# Fitting a minibinder to ribosomal protein bL17

How does a small protein grip a surface rich in positive charge? This site on bacterial large ribosomal subunit protein bL17 mixes lysines and arginines with nonpolar side chains, so our 84-residue binder must reconcile charge with shape.

Target sequence: MRHGVKTSKLQRNASHRRALLANQACSLILNGRITTTLAKAKALRPYVEKLITLAKRGDVHSRRLATATIHNTTAVKRLFDEIAPLCAERKGGYTRIVKLGQRLTDSALVAMIEIIDLPREAAEKEEAPATTEATA

Starting binder: SELEEEFRRLFFRVLERLGEIDPEFYEFMKPMYEAEFDEDFEDMKGLAWFLAFQALGEEAEDIEFESLEDIIRFLRRLIRELEQ

Predicted complex (target, then binder):
Amino acid sequence: MRHGVKTSKLQRNASHRRALLANQACSLILNGRITTTLAKAKALRPYVEKLITLAKRGDVHSRRLATATIHNTTAVKRLFDEIAPLCAERKGGYTRIVKLGQRLTDSALVAMIEIIDLPREAAEKEEAPATTEATA
Amino acid sequence: SELEEEFRRLFFRVLERLGEIDPEFYEFMKPMYEAEFDEDFEDMKGLAWFLAFQALGEEAEDIEFESLEDIIRFLRRLIRELEQ
Repeated sequence: MRHGVKTSKLQRNASHRRALLANQACSLILNGRITTTLAKAKALRPYVEKLITLAKRGDVHSRRLATATIHNTTAVKRLFDEIAPLCAERKGGYTRIVKLGQRLTDSALVAMIEIIDLPREAAEKEEAPATTEATA
Repeated sequence: SELEEEFRRLFFRVLERLGEIDPEFYEFMKPMYEAEFDEDFEDMKGLAWFLAFQALGEEAEDIEFESLEDIIRFLRRLIRELEQ
């Protein structure tokens, strides 16, 4: 029934998907790891790794390009000031994807993506709420 | 290699077609990859996944790329659909 819509869906949704990936890149940079669908993690990996490569150059042009890309000055600052120096000796492969299986709510394949050289301090603290019995 | 050069040409052609829909996408993506397009097979596979997600969304997770030739076939198909 939606013959023309398939073509329209391709054209119409590309901008939305770009914005979504930019936002997820910010989350990954700020938190060091995120959980998302496997498809998004696979798409996000080359996007973030290019941003890390850009940040390793460290010049003003690279910083402006990264800012234009992800639109979050806090994330760009962390990318250039903290992440890039930690990755200085690594040549590519800055991220890792771990498959986590299917999500119960929508059956989506779920994965965790993380920046390998970052400490795992923040993710450990968010695994459980203080009073879990009330929230259930 | 010659397949890598073909991948590069097809990659930018897809970017241009997507850029007709979303000009900010093209203006950002073009300079990032023009200045530094020295990718190995795993990098090219990741870029193909990026384009597949942009084009197909979650349906992309069923696509497997076993060779650069698979990627090139996919990109050629995608270009044909975008040019319709």

All structures and effects on binding here are computed predictions, not measurements. Each trial makes replacements in the parent sequence, the best binder so far, and is judged against it.

## Phe53Lys and Glu61Trp

Phe53, in the binder's third helix, rests against target Arg17, Leu21, Lys40 and Ala43; loop residue Glu61 meets target Ala39 and Leu109. Do Phe53Lys and Glu61Trp together help or hurt?

They hurt predicted binding badly, leaving no reliable model of the complex. Lysine may be repelled by the nearby positive charges, but neither replacement is tested alone.

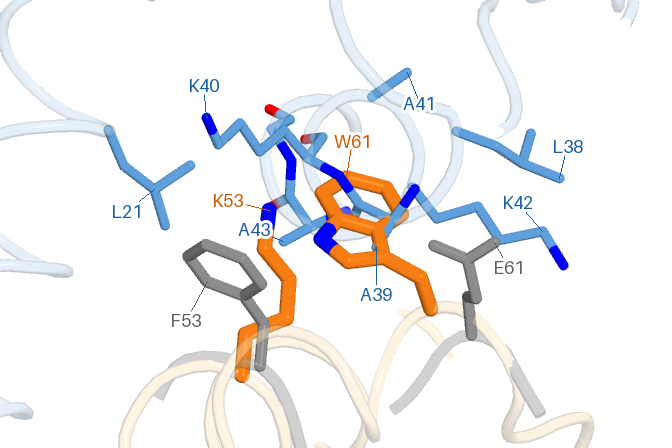
Phe53Lys and Glu61Trp overlaid on the parent's pose near target Leu21, Ala39 and Lys40, with old side chains gray, new ones orange and target residues blue. Dashes in these pictures mark polar contacts in a single prediction; the description keeps to bonds found in a majority of the models.

## Glu36Phe and Phe50Ile

Glu36, in the binder's second helix, forms a salt bridge with target Lys50, while third-helix Phe50 touches target Leu21 and Tyr47. True or false: Glu36Phe with Phe50Ile boosts affinity?

True: predicted affinity rises sharply, and this becomes the parent sequence. Phe36 keeps a backbone hydrogen bond to target Lys50 and lies against it and Leu54, while binder Asp43 takes over the salt bridge. Ile50 meets target Pro46 and Tyr47. Better nonpolar packing may explain the pair's gain.

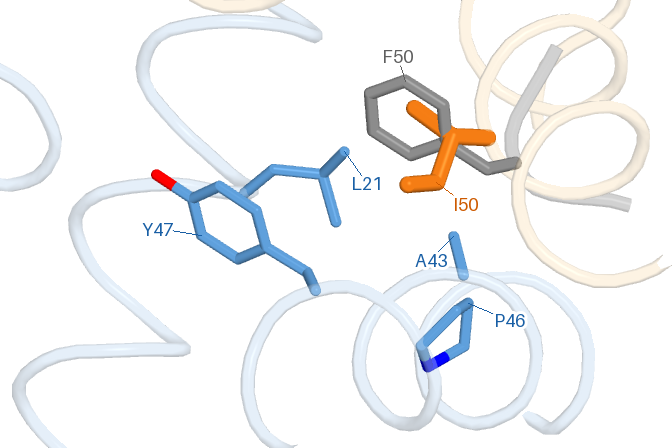
Phe50Ile beside target Leu21, Pro46 and Tyr47.

## Ala55Trp

Ala55, in the binder's third helix, makes a backbone hydrogen bond to target Arg17. What happens with Ala55Trp?

Predicted binding deteriorates. The bond survives, but binder Ile21 loses target Leu10, and Phe36 its packing against target Lys50. The bulky ring perhaps shifts the binder.

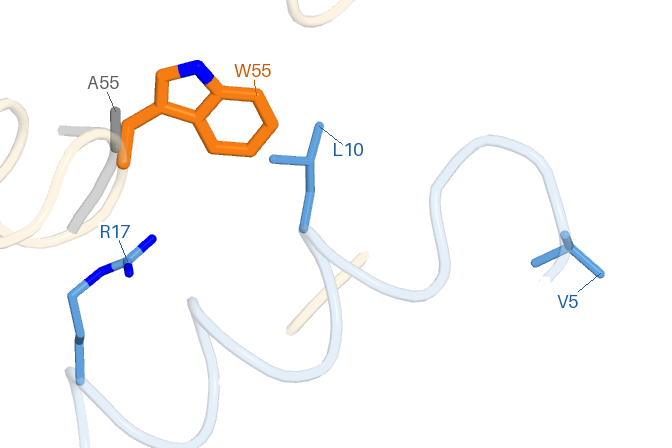
Ala55Trp near target Val5, Leu10 and Arg17.

## Gly46Asp

Gly46, in the same helix, only grazes target Pro46. Does Gly46Asp make the binder bind better?

No, modelled binding is far worse. Asp46 presses against that proline, while contacts with target Arg18, Tyr47 and Lys50 are lost elsewhere. There may be too little room for a charged side chain.

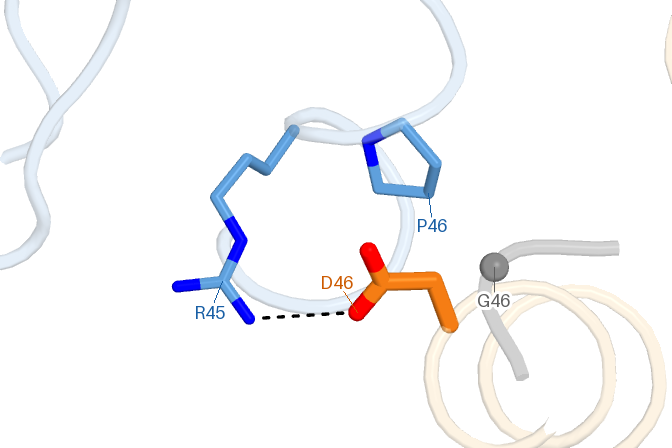
Gly46Asp beside target Arg45 and Pro46.

## Ala55Gln

Return to binder Ala55 and its backbone bond to target Arg17. Is binding stronger or weaker with Ala55Gln?

Weaker, by prediction. The bond again persists, but binder Ile21 and Asp22 lose packing against target Leu10, Ser15 and Arg18. Glutamine and tryptophan differ chemically, so size is the likely shared problem.

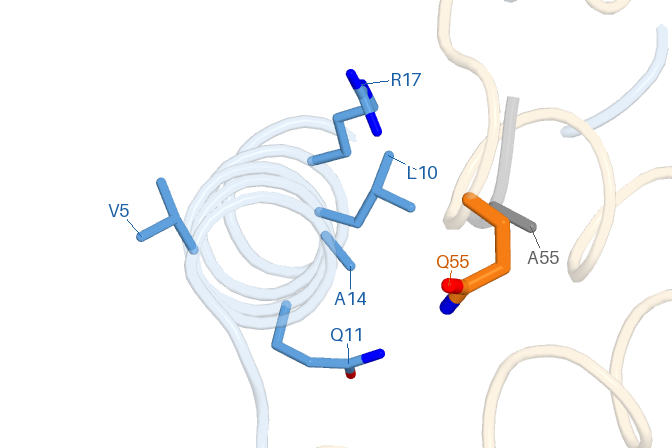
Ala55Gln near target Leu10, Ala14 and Arg17.

## Leu56Ser

Leu56, in the binder's third helix, brushes target Gly4, Val5 and Arg17. Say we introduce Leu56Ser: gain, loss or no real change?

No real change is predicted, and the parent sequence stays. Ser56 just reaches target Arg17, suggesting that leucine adds little to the interface.

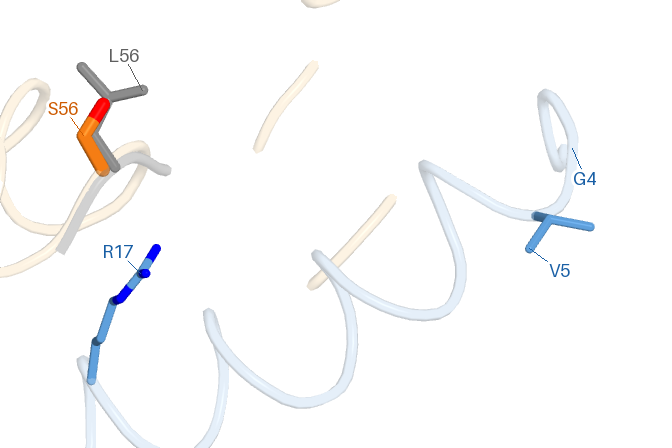
Leu56Ser near target Gly4, Val5 and Arg17.

## Phe53Met

Binder Phe53 now sits among target Arg17, Ala39, Lys40 and Ala43. Does Phe53Met help or hurt?

It hurts predicted binding greatly, and the binder cannot be placed with confidence. Methionine is also nonpolar, so the ring's flat, rigid shape probably matters.

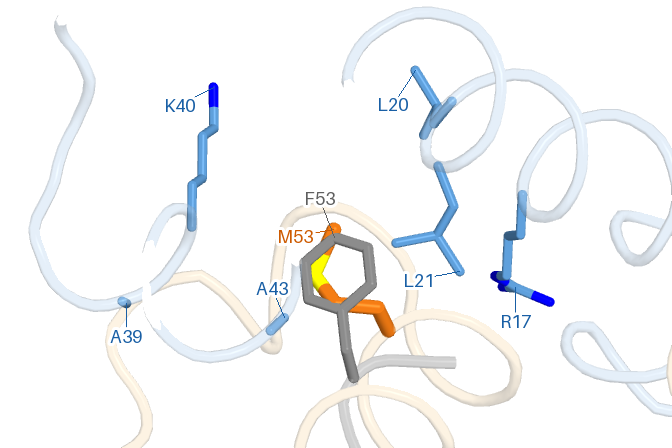
Phe53Met among target Arg17, Ala39, Lys40 and Ala43.

## Ala55Asp and Glu58Tyr

Binder Ala55 bonds to target Arg17, while loop residue Glu58 hydrogen-bonds to target Thr37 and pairs with Lys40. True or false: Ala55Asp with Glu58Tyr raises affinity?

False; computed affinity falls steeply, with no dependable pose to inspect. Crowding at position 55 and removal of the salt bridge could both contribute.

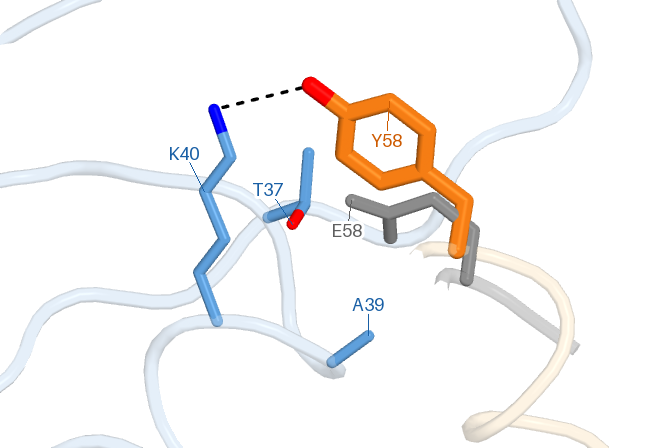
Glu58Tyr near target Thr37, Ala39 and Lys40.

## Gly57Gln

Gly57, in the loop after the binder's third helix, lightly touches target Arg17 and Ala39. What happens to binding with Gly57Gln?

It is predicted to deteriorate severely. Gln57 leans on target Arg17, which loses both its packing with binder Phe53 and its bond to Ala55. Glycine's smallness or backbone freedom may allow those contacts.

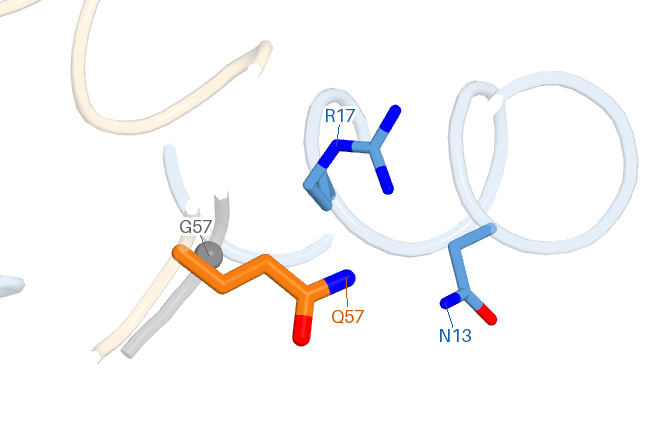
Gly57Gln beside target Asn13 and Arg17.

## Glu58Tyr

Binder Glu58 holds target Thr37 and Lys40. With Glu58Tyr alone, is binding stronger or weaker?

Far weaker, the prediction says. Tyr58 touches and hydrogen-bonds to target Lys40, but the salt bridge and Thr37 contacts disappear, as does packing elsewhere against target Leu54 and Leu109. A neutral ring seems a poor substitute for this carboxylate.

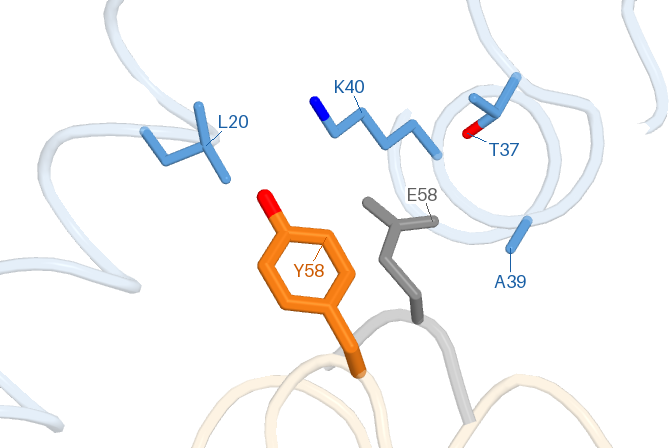
Glu58Tyr with target Leu20, Thr37 and Lys40.

## Ile50Met and Glu81Leu

Binder Ile50 lies against target Pro46 and Tyr47, and fourth-helix Glu81 against target Val5. Suppose we make Ile50Met and Glu81Leu: gain, loss or no real change?

No real change in computed binding, so neither is kept. Met50 retains both partners, while Leu81 merely skims target Lys6. Both positions appear tolerant, though opposing effects could cancel.

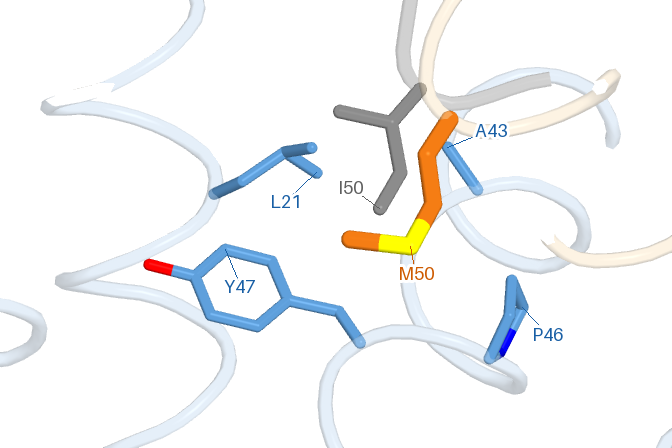
Ile50Met beside target Pro46 and Tyr47.

## Trp49Tyr

Trp49, in the binder's third helix, rests on target Lys42. Does Trp49Tyr help or hurt?

It helps predicted binding and joins the parent sequence. Tyr49 meets the same lysine, so the contacts do not explain the gain.

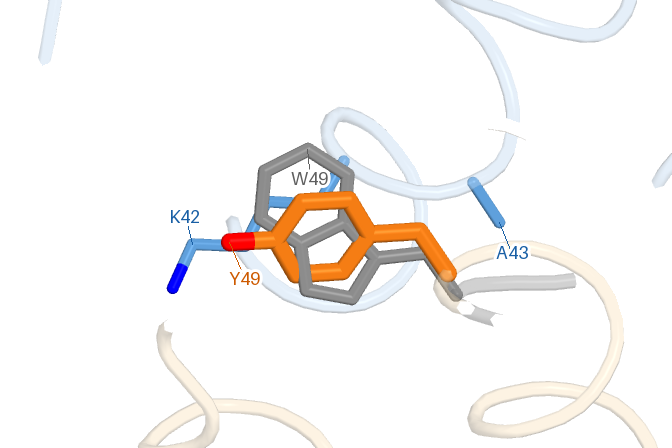
Trp49Tyr beside target Lys42 and Ala43.

## Phe28Ile

Phe28, in the binder's second helix, contacts target Tyr47 and Thr69. True or false: Phe28Ile increases affinity?

True, expected affinity goes up, and this replacement is carried forward. Ile28 keeps only the threonine contact, binder Glu24 gains a hydrogen bond to target His71, and Phe53 leaves target Leu21. A smaller side chain may let the helix settle differently.

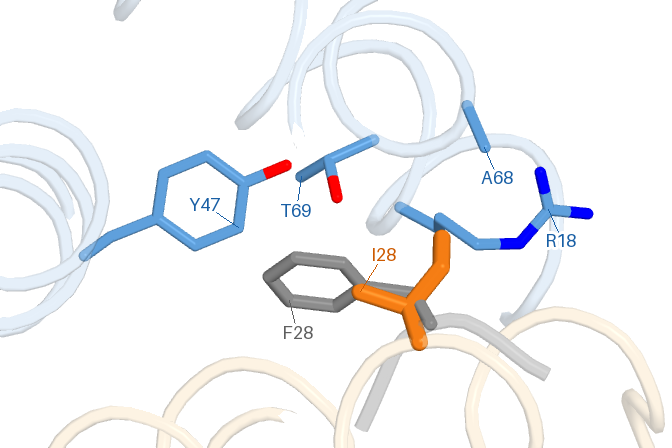
Phe28Ile near target Tyr47, Ala68 and Thr69.

## Tyr49Ala

Binder Tyr49 lies along target Lys42. What happens when the binder carries Tyr49Ala?

Predicted binding stays level, and tyrosine remains. Ala49 scarcely reaches target Lys42, Ala43 and Pro46, while binder Phe53 gains target Leu20 and Leu21. Perhaps the ring is dispensable, or the new packing compensates.

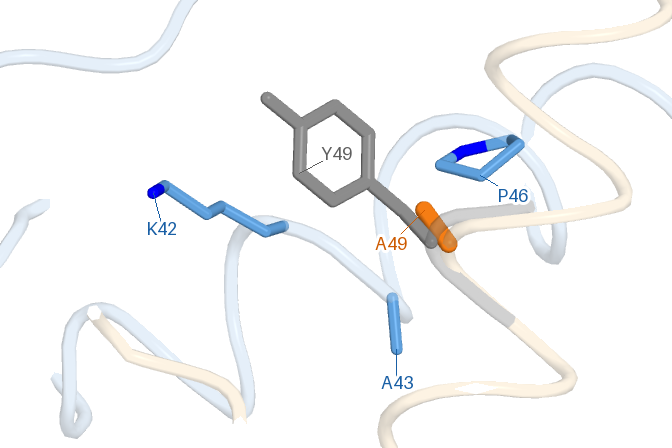
Tyr49Ala near target Lys42, Ala43 and Pro46.

## Phe53Asp

Binder Phe53 touches target Ala39 and Ala43 as well as positively charged Arg17 and Lys40. Does Phe53Asp improve binding?

No, modelled binding is worse. Asp53 touches target Ala43 and forms a salt bridge with Lys40, but binder Glu58 loses that lysine and target Thr37. The binder seems to give up ring packing merely to swap one ion pair for another, and a new bridge from Glu59 to target Lys9 does not make up the loss.

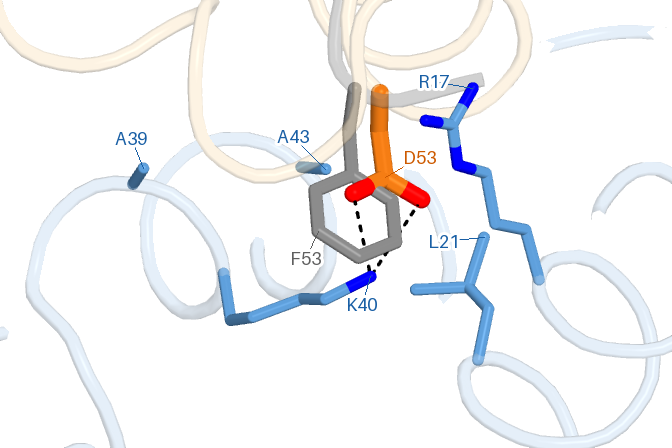
Phe53Asp among target Arg17, Lys40 and Ala43.

## Asp22Trp

Asp22, in the binder's first loop, touches target Ala14 and Ser15 and forms a salt bridge with Arg18. Is binding stronger or weaker with Asp22Trp?

Weaker, as computed. Trp22 lies against target Arg18, but the arginine's salt bridges to binder positions 22 and 24 both vanish. That loss probably outweighs new hydrogen bonds to target Gln11.

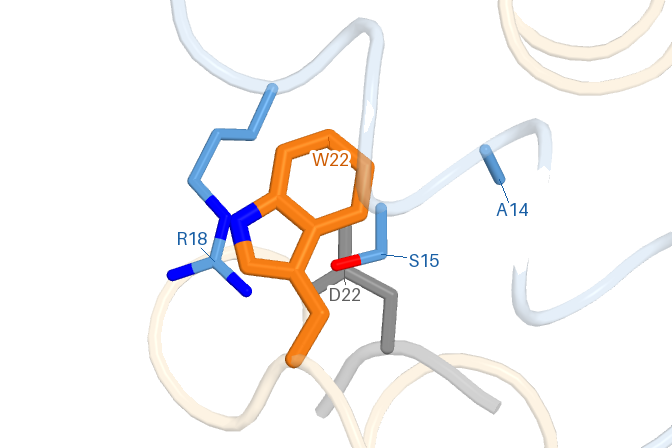
Asp22Trp beside target Ala14, Ser15 and Arg18.

## Glu24Asp and Phe53Trp

Glu24, in the binder's second helix, engages target Arg18 and His71; Phe53 meets target Arg17, Ala39, Lys40 and Ala43. Say we combine Glu24Asp and Phe53Trp: gain, loss or no real change?

No real change is predicted, and the parent sequence stands. Asp24 keeps the salt bridge to target Arg18 but loses His71. Trp53 hydrogen-bonds to the backbone of target Arg17 and reaches Leu20 and Leu21. Another aromatic ring appears acceptable, although the two effects may offset each other.

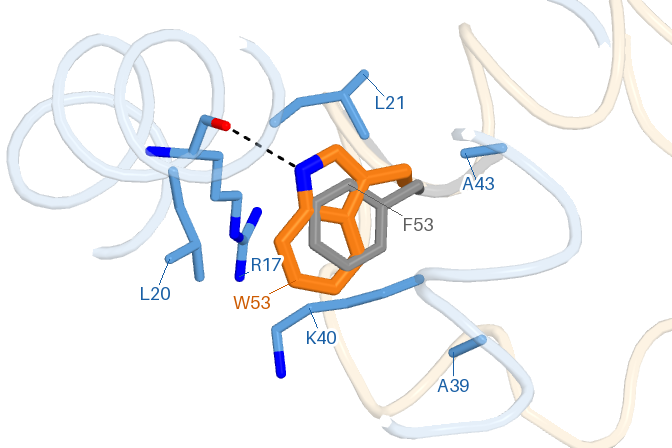
Phe53Trp among target Arg17, Leu20, Leu21 and Lys40.

## What this target asks of a binder

The best design carries Phe28Ile, Glu36Phe, Trp49Tyr and Phe50Ile. Its interface is confidently modelled, and its predicted binding is far better than the starting binder's.

Final binder: SELEEEFRRLFFRVLERLGEIDPEFYEIMKPMYEAFFDEDFEDMKGLAYILAFQALGEEAEDIEFESLEDIIRFLRRLIRELEQ

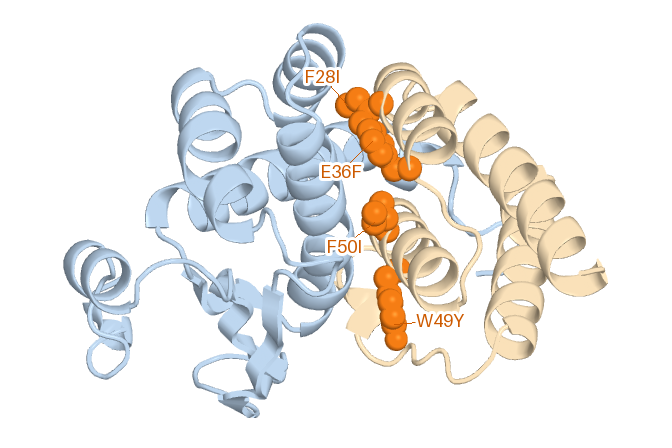
The final complex, with the target pale blue, the binder pale orange and side chains that differ from the start as orange spheres.

The predictions favor an aromatic ring at binder position 53, against target Arg17, Lys40 and Ala43. They also favor well-placed acids: Glu58 at target Thr37 and Lys40, and positions 22 and 24 at target Arg18. Nonpolar packing completes the fit, with Ile28 at target Thr69 and the jointly introduced Phe36 and Ile50 at target Leu54 and Tyr47, respectively. At binder position 49, tyrosine outranks tryptophan, though alanine does about as well as tyrosine.

The same predictions argue against enlarging binder Gly46, Ala55 or Gly57, removing the ring at 53, or trading Asp22 or Glu58 for aromatics. Even on this positive surface, they favor negative charge only where it fits without displacing other contacts.